# A minibinder against a putative bacterial transposase

Target sequence: MAKRTRHATYNTNYHLVWCPKFRRPVLAGDVGKRLAELLPEYVRALDGEVIDLVVQPDHVHLFASFPPDLAISQIVYRLKGASARQLRKEFPHLKSRLPSLWTRSYYVGTAGNVSAATIQRYIDAQKGR

Starting binder: EKVVRIYIFFDDDEDGLTDVPYWYDPNGPLPDEAQELFFKLMAVDDEAEETGNREILLKALKAFEEAMKRLGYKVEIEIFERKLQ

Structure prediction before any mutation:
Amino acid sequence: MAKRTRHATYNTNYHLVWCPKFRRPVLAGDVGKRLAELLPEYVRALDGEVIDLVVQPDHVHLFASFPPDLAISQIVYRLKGASARQLRKEFPHLKSRLPSLWTRSYYVGTAGNVSAATIQRYIDAQKGR
Amino acid sequence: EKVVRIYIFFDDDEDGLTDVPYWYDPNGPLPDEAQELFFKLMAVDDEAEETGNREILLKALKAFEEAMKRLGYKVEIEIFERKLQ
Repeated sequence: MAKRTRHATYNTNYHLVWCPKFRRPVLAGDVGKRLAELLPEYVRALDGEVIDLVVQPDHVHLFASFPPDLAISQIVYRLKGASARQLRKEFPHLKSRLPSLWTRSYYVGTAGNVSAATIQRYIDAQKGR
Repeated sequence: EKVVRIYIFFDDDEDGLTDVPYWYDPNGPLPDEAQELFFKLMAVDDEAEETGNREILLKALKAFEEAMKRLGYKVEIEIFERKLQ
């Protein structure tokens, strides 16, 4: 029984959270709007799927699934790197006011033992903040 | 059992990797109060990196561990140093 096709294997659902450097609220307004456009593109380029994305002025919540063959550290490194390069290009104040756009750290949670409905309720509650 | 694992790297190789994974079982994603504790820890980690003052991060990790335990989490912290041997 081949359960190893990409559609038949278990993608991993991640809750990823990270902040701008020093938790500066630089994602308000046009920066945050642009980030919300960029991250789904980068997720798809990594063969992932956005479940939900919430951008707040001082942090990002990304709920996404990825194939199990990608290390989470590589996923985060590439998402942070690509978004930092593009946003600092488009918004020069992010380059002049910060030594880097993002914290070096991140939060990762897995949703493997949590129902999809529970994840959806959490996402809905975050949107109401 | 809700376990939070934190990995801290204190040398120059592979900049920017502090893993702060947690596991929800069966209660779902990180609640807001615990999430705020992570944001505070991340900000202190940035300051420690910029100033070279590791003591503020070690202090913040201890406070984080105590606060997370009050929220019902078991916290496991691993710190990696540059190879000294």

Every structure here, and every gain, loss or lack of change, is a computed estimate and not a measurement.

## The binder's loop and first helix

Step 1 makes F9I, L30K and F38E in the starting binder. F9 has no lasting contact with the target, L30 and F38 both lie against target Y107, and the L30 backbone hydrogen-bonds to target Y122. The trio is expected to hurt badly, and the variant cannot be placed reliably on the target. Putting two charges where nonpolar side chains cover an aromatic ring is a likely cause.

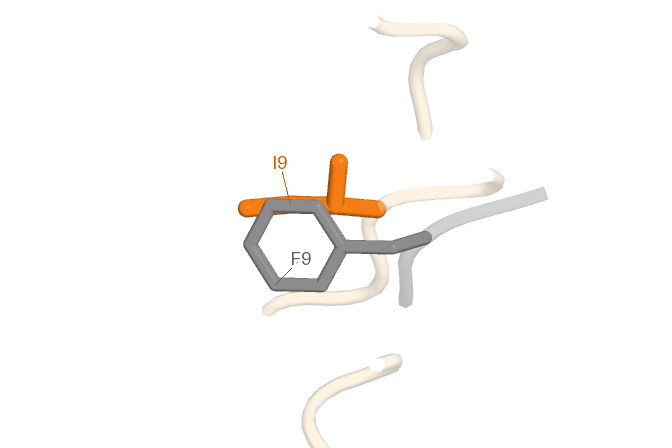
F9I overlaid on the earlier pose, with the old side chain gray and the new one orange; target residues, blue in these close-ups, are too distant to appear here. These views use one predicted model apiece and draw its polar contacts as dashes; the description keeps to bonds found in a majority of the models.

Step 2 tries F39S and E50Y. F39 nestles among target V17, C19, R23 and H59, while E50 rests on target K21 and F22 and forms a salt bridge with the lysine. The mutations are expected to hurt severely. No dependable binding mode emerges, perhaps because serine leaves the ring's space empty and tyrosine cannot pair charges with the lysine.

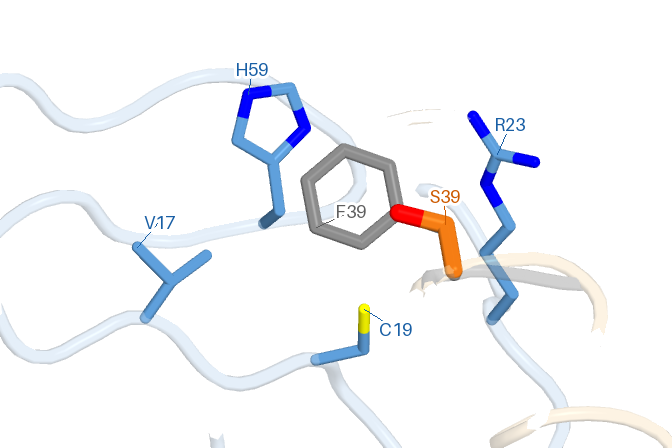
F39S overlaid on the earlier pose, with target V17, C19, R23 and H59.

Step 3 combines L17I, G28F and L30K in the loops. L17 grazes target R104, G28 grazes target V114, and L30 contacts target Y107 and Y122. This set is expected to hurt, and its placement is uncertain. L30K recurs from step 1, which casts suspicion on it, though losing a flexible glycine could also strain the loop.

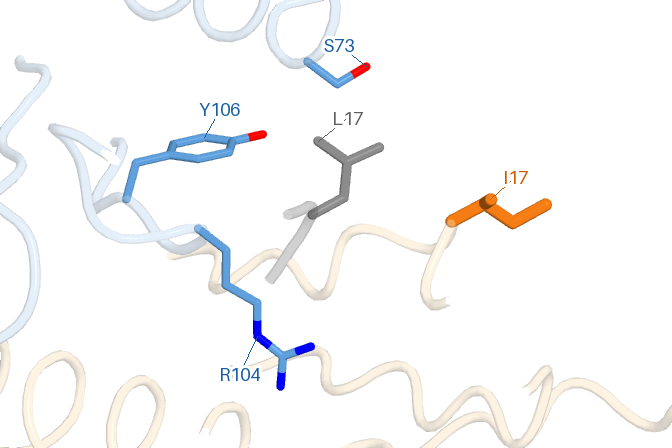
L17I overlaid on the earlier pose, with target S73, R104 and Y106.

Step 4 introduces V20L, F39Y and D46Q. V20 leans on target Y106, and F39 occupies the patch around target C19. D46 touches target K21, F22 and T103, with a salt bridge to the lysine and a hydrogen bond to the phenylalanine's backbone. Together the changes are expected to hurt a great deal, leaving no trustworthy complex. Glutamine gives up the salt bridge, and the tyrosine hydroxyl may fit poorly in a largely nonpolar site.

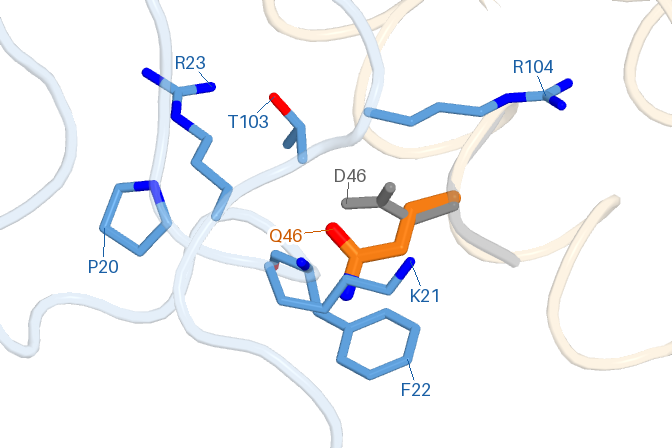
D46Q overlaid on the earlier pose, with target P20, K21, F22, R23, T103 and R104.

Step 5 pairs F38Y with E50L, replacing the ring against target Y107 and the acid beside target K21 and F22. The pair is expected to hurt sharply, with no well-defined docking. Either the added hydroxyl or the lost charge could be responsible.

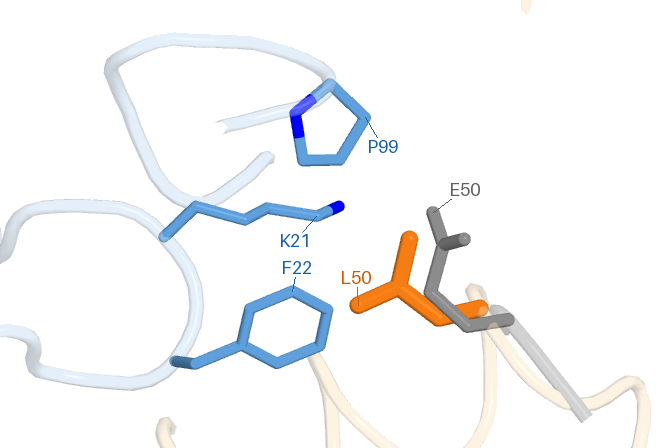
E50L overlaid on the earlier pose, with target K21, F22 and P99.

## The second strand and the helix beside it

Step 6 makes W23L and E50D. W23, in the binder's second strand, lies against target T110, and E50 pairs with target K21. These mutations are expected to help, and the variant becomes the best design so far. The binder settles into a different position, where L23 touches target Y107 and forms backbone hydrogen bonds with target Y106 and V108. Binder Y22 now meets target Y106, binder Y24 meets target V108 and T110, and D50 rests on target F22. Removing the bulky indole plausibly lets the two strands pair as in a β-sheet, although the share due to E50D is unknown.

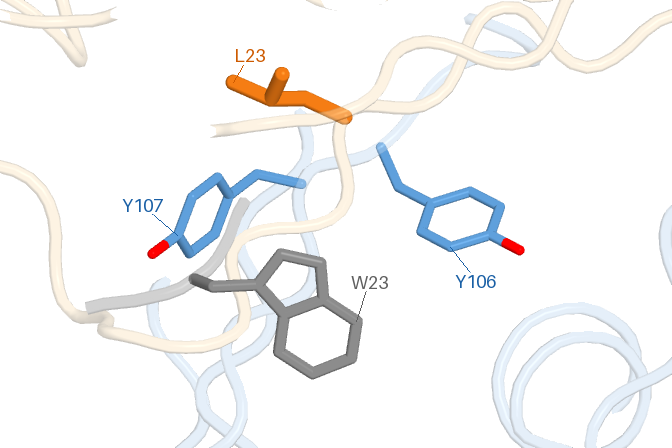
W23L with target Y106 and Y107, the old binder overlaid on the new pose.

Step 7 tries V20D and D32S. V20 now only brushes target R104, and D32, in the first helix, hydrogen-bonds to target Q126. The pair is expected to help greatly, and both mutations are carried forward. D20 lies against target R104, while S32 keeps only a faint contact with target Q126. An acid near the arginine may be electrostatically favorable, but these modest contact changes do not explain so large a gain.

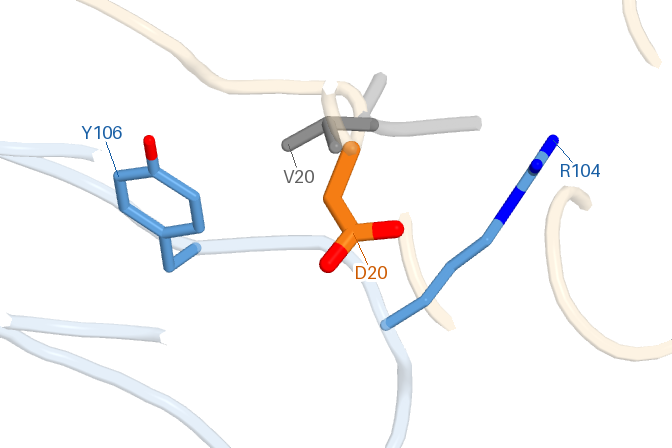
V20D with target R104 and Y106.

Step 8 changes the helix with M42H and E49A. M42 sits against target C19, T103 and S105, while E49 forms a salt bridge with target K21 and touches target R104. The result is expected to hurt heavily, and no reliable arrangement is found. A rigid imidazole may not fit where methionine could bend, and alanine removes a charge from between two basic residues.

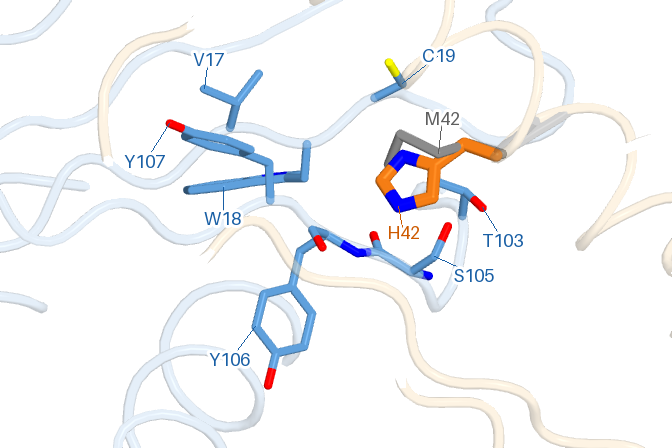
M42H overlaid on the earlier pose, with target V17, W18, C19, T103, S105, Y106 and Y107.

Step 9 introduces L23F and E49Q. L23 pairs with the target strand and touches target Y107, and E49 sits by target K21 and R104. The changes are expected to hurt substantially. F23 keeps the leucine's contacts, and binder Q35 gains a hydrogen bond to target Q126. Q49 hydrogen-bonds to target R104 but loses the salt bridge. Both this step and the last neutralize position 49, suggesting that its charge matters, though the larger ring at 23 may contribute.

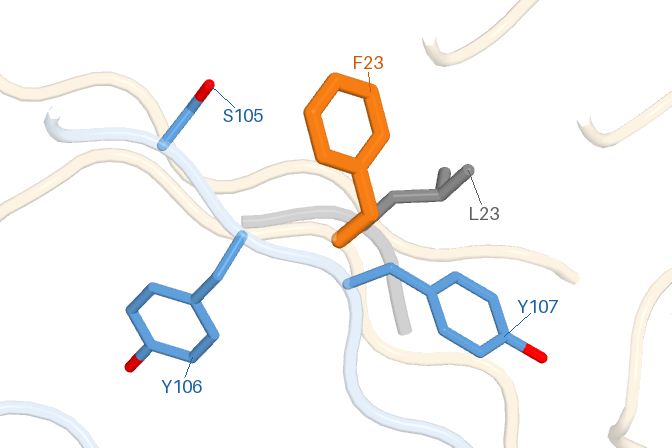
L23F with target S105, Y106 and Y107.

Step 10 combines F9Y, L23V and F38Y. F9 skims target R104, L23 lies along the target strand, and F38 rests on target Y106 and Y107. This combination is expected to hurt. Y9 and V23 preserve the old contacts, Y38 adds hydrogen bonding to the backbone of both target tyrosines, and the binder's loop gains contacts with target H15 and Y107. The contacts do not account for the loss; one possibility is that burying a hydroxyl costs more than its bonds repay.

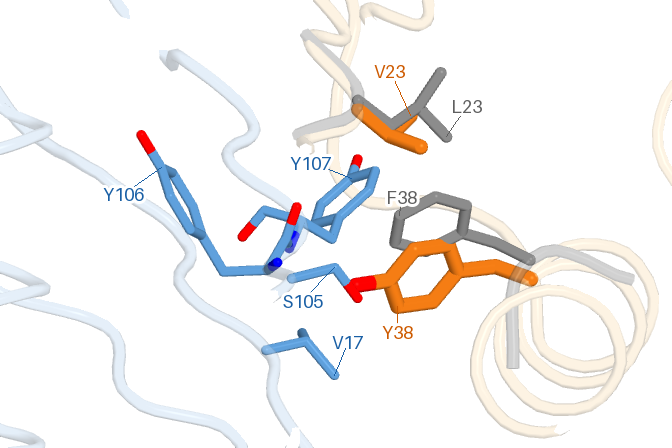
L23V and F38Y with target V17, S105, Y106 and Y107.

Step 11 makes D20Q, Y22I and Q35V. D20 touches target R104, Y22 spans target Y106 and V108, and Q35 lightly contacts target V17, Y107 and Y122. The three are expected to hurt considerably. Q20 gains a backbone hydrogen bond with target R104, but I22 reaches only target Y106, and V35 remains peripheral. Binder P21 loses target R104, and binder D50 loses a salt bridge it has been making with target K21. Less aromatic surface and weaker charge pairing may both count.

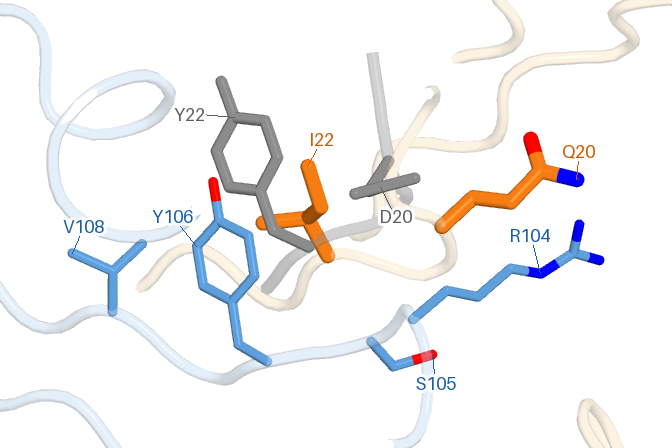
D20Q and Y22I with target R104, S105, Y106 and V108.

## The helix face and its acidic residues

Step 12 tries E36L, F39W and D50V. E36 and D50 form salt bridges with target R23 and K21 respectively, and F39 sits among target V17, C19, R23 and H59. The set is expected to hurt. Both salt bridges disappear, and W39 trades target R23 and H59 for W18, S105 and Y106. The binder's loop gains backbone bonds to target T110, while binder D46 loses target T103. The new contacts apparently cannot make up for two lost charge pairs and a differently seated ring.

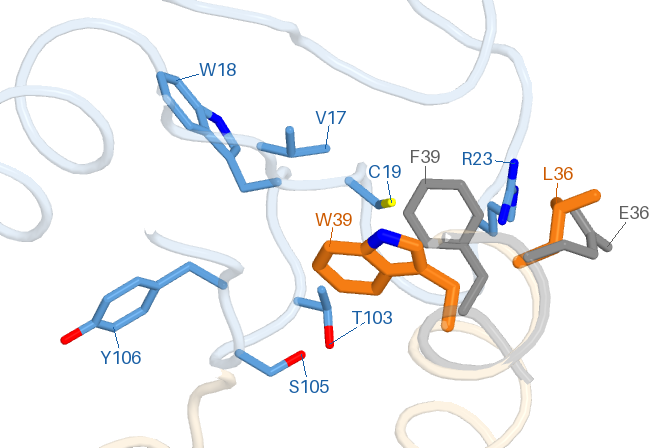
F39W and E36L with target V17, W18, C19, R23, T103, S105 and Y106, the old binder overlaid on the new pose.

Step 13 introduces P21L, M42S and D50E. P21 touches target R104 and S105 and shares a backbone hydrogen bond with target Y106. M42 lies against target C19, T103 and S105, and D50 contacts target K21 and F22. These mutations are expected to help, and all three join the best design so far.

L21 keeps its contacts with target S105 and Y106, S42 hydrogen-bonds to target S105, and the restored E50 lies against target K21 as well as pairing with its charge. Binder D19 forms a salt bridge with target R104 as D20 lets go, binder L30 gains a backbone bond to target Y107, and binder Q35 settles on target V17. A small hydroxyl may suit position 42 better than methionine or histidine, and replacing proline may relax the strand, but neither effect is isolated.

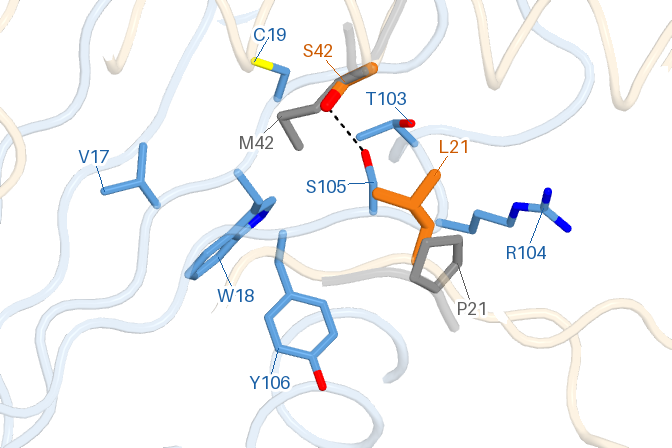
P21L and M42S with target V17, W18, C19, T103, R104, S105 and Y106.

Step 14 combines P26S, Q35I and D45M. P26 grazes target T110, Q35 rests on target V17, and D45 forms a salt bridge with target R104. The changes are expected to hurt. S26 makes a backbone hydrogen bond to target T110, I35 moves to target Y107, and M45 touches target R104 without a charge to offer. Binder D20 takes over from D19 at that arginine, and binder E50 parts from target K21. The net loss of salt bridges is a likely reason.

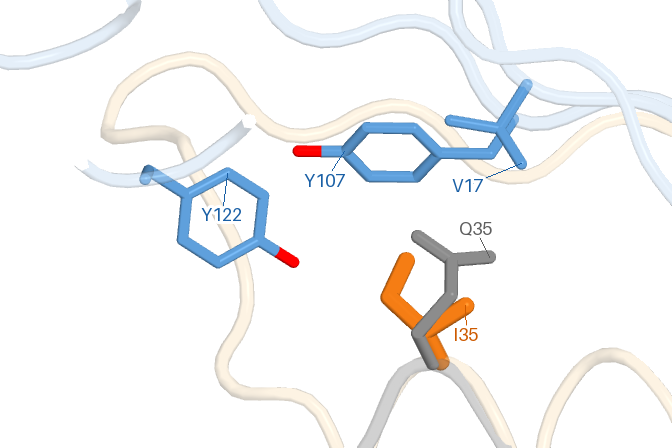
Q35I with target V17, Y107 and Y122.

## The loop and the strand beside the target's tyrosines

Step 15 pairs L30V with F39L. L30 lies on target Y107 and makes backbone hydrogen bonds to target Y107 and Y122, while F39 fills the site by target V17. The pair is expected to hurt badly. The binder shifts, V30 loses the bond to target Y122, L39 no longer reaches target V17, and binder Y24 leaves target T110. Binder E49 gains a salt bridge with target R104, but the smaller side chains probably fill their sites less well.

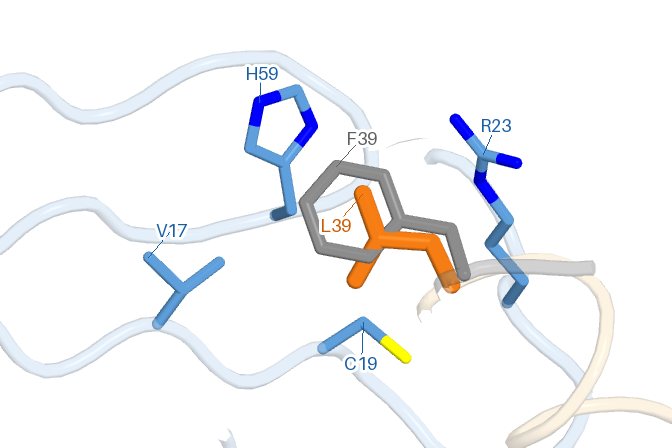
F39L with target V17, C19, R23 and H59, the old binder overlaid on the new pose.

Step 16 makes Y22R, L23I and E50R. Y22 covers target Y106 and V108, L23 pairs with the same strand, and E50 forms its salt bridge with target K21. This trio is expected to hurt. I23 retains the strand pairing, R22 hydrogen-bonds to target Y106 but misses target V108, and R50 touches only target F22. Although binder S42 gains a hydrogen bond to target T103, adding positive charge to a binder facing a basic surface is probably unfavorable.

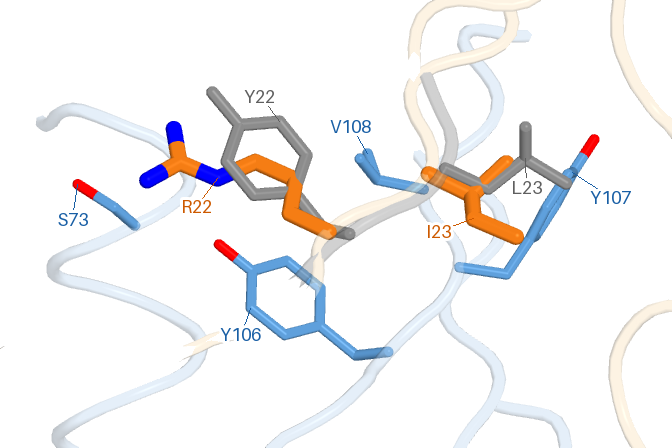
L23I and Y22R with target S73, Y106, Y107 and V108.

Step 17 tries P26S and L30V. P26 skims target T110, and L30 holds target Y107 and Y122. The two are expected to hurt severely. Binder S26 and G28 gain backbone bonds to target T110, and binder P29 meets target H15. V30 still touches target Y107 but loses both backbone bonds, and binder Y22 loses target V108. As in step 15, valine coincides with loss of the bond to target Y122, suggesting that leucine helps seat this loop.

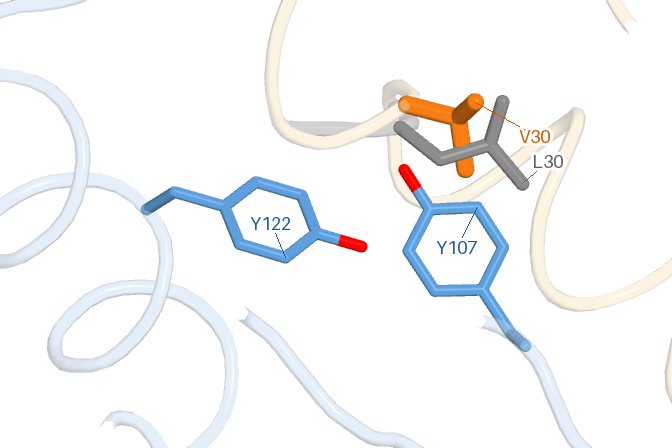
L30V with target Y107 and Y122.

## What the target wants from a binder

The best design overall comes from step 13. It differs from the start by V20D, P21L, W23L, D32S and M42S, has a confidently modelled interface, and is predicted to be a large improvement.

Final binder: EKVVRIYIFFDDDEDGLTDDLYLYDPNGPLPSEAQELFFKLSAVDDEAEETGNREILLKALKAFEEAMKRLGYKVEIEIFERKLQ

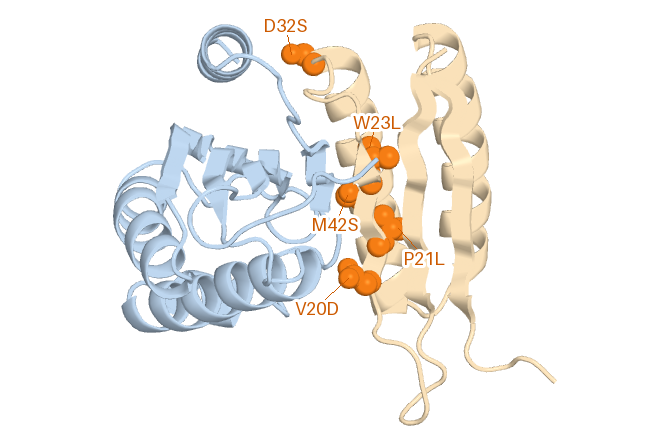
The final complex, with the target pale blue, the binder pale orange and the side chains that differ from the start as orange spheres.

The predictions favor a binder strand, residues 21 to 25, that pairs backbone to backbone with target Y106, V108 and T110. Leucine is preferred at binder positions 21 and 23, with tyrosines at 22 and 24 covering the target strand. Binder L30 and F38 supply nonpolar contact with target Y107, and binder F39 fits among target V17, C19, R23 and H59. At position 42, the predictions favor a small serine that hydrogen-bonds to target S105.

They also favor acids around this core: binder D19 and D45 for target R104, with D20 nearby, binder E36 for target R23, and binder D46, E49 and E50 for target K21. Either aspartate or glutamate appears workable at 50.

The predictions disfavor neutralizing or reversing these charges, placing a large ring at 23, or replacing binder Y22, L30, F38 or F39, even with similar residues. Extra hydrogen bonds are no guarantee of a predicted gain. Because every step changes several residues, each preference for a single position remains an inference.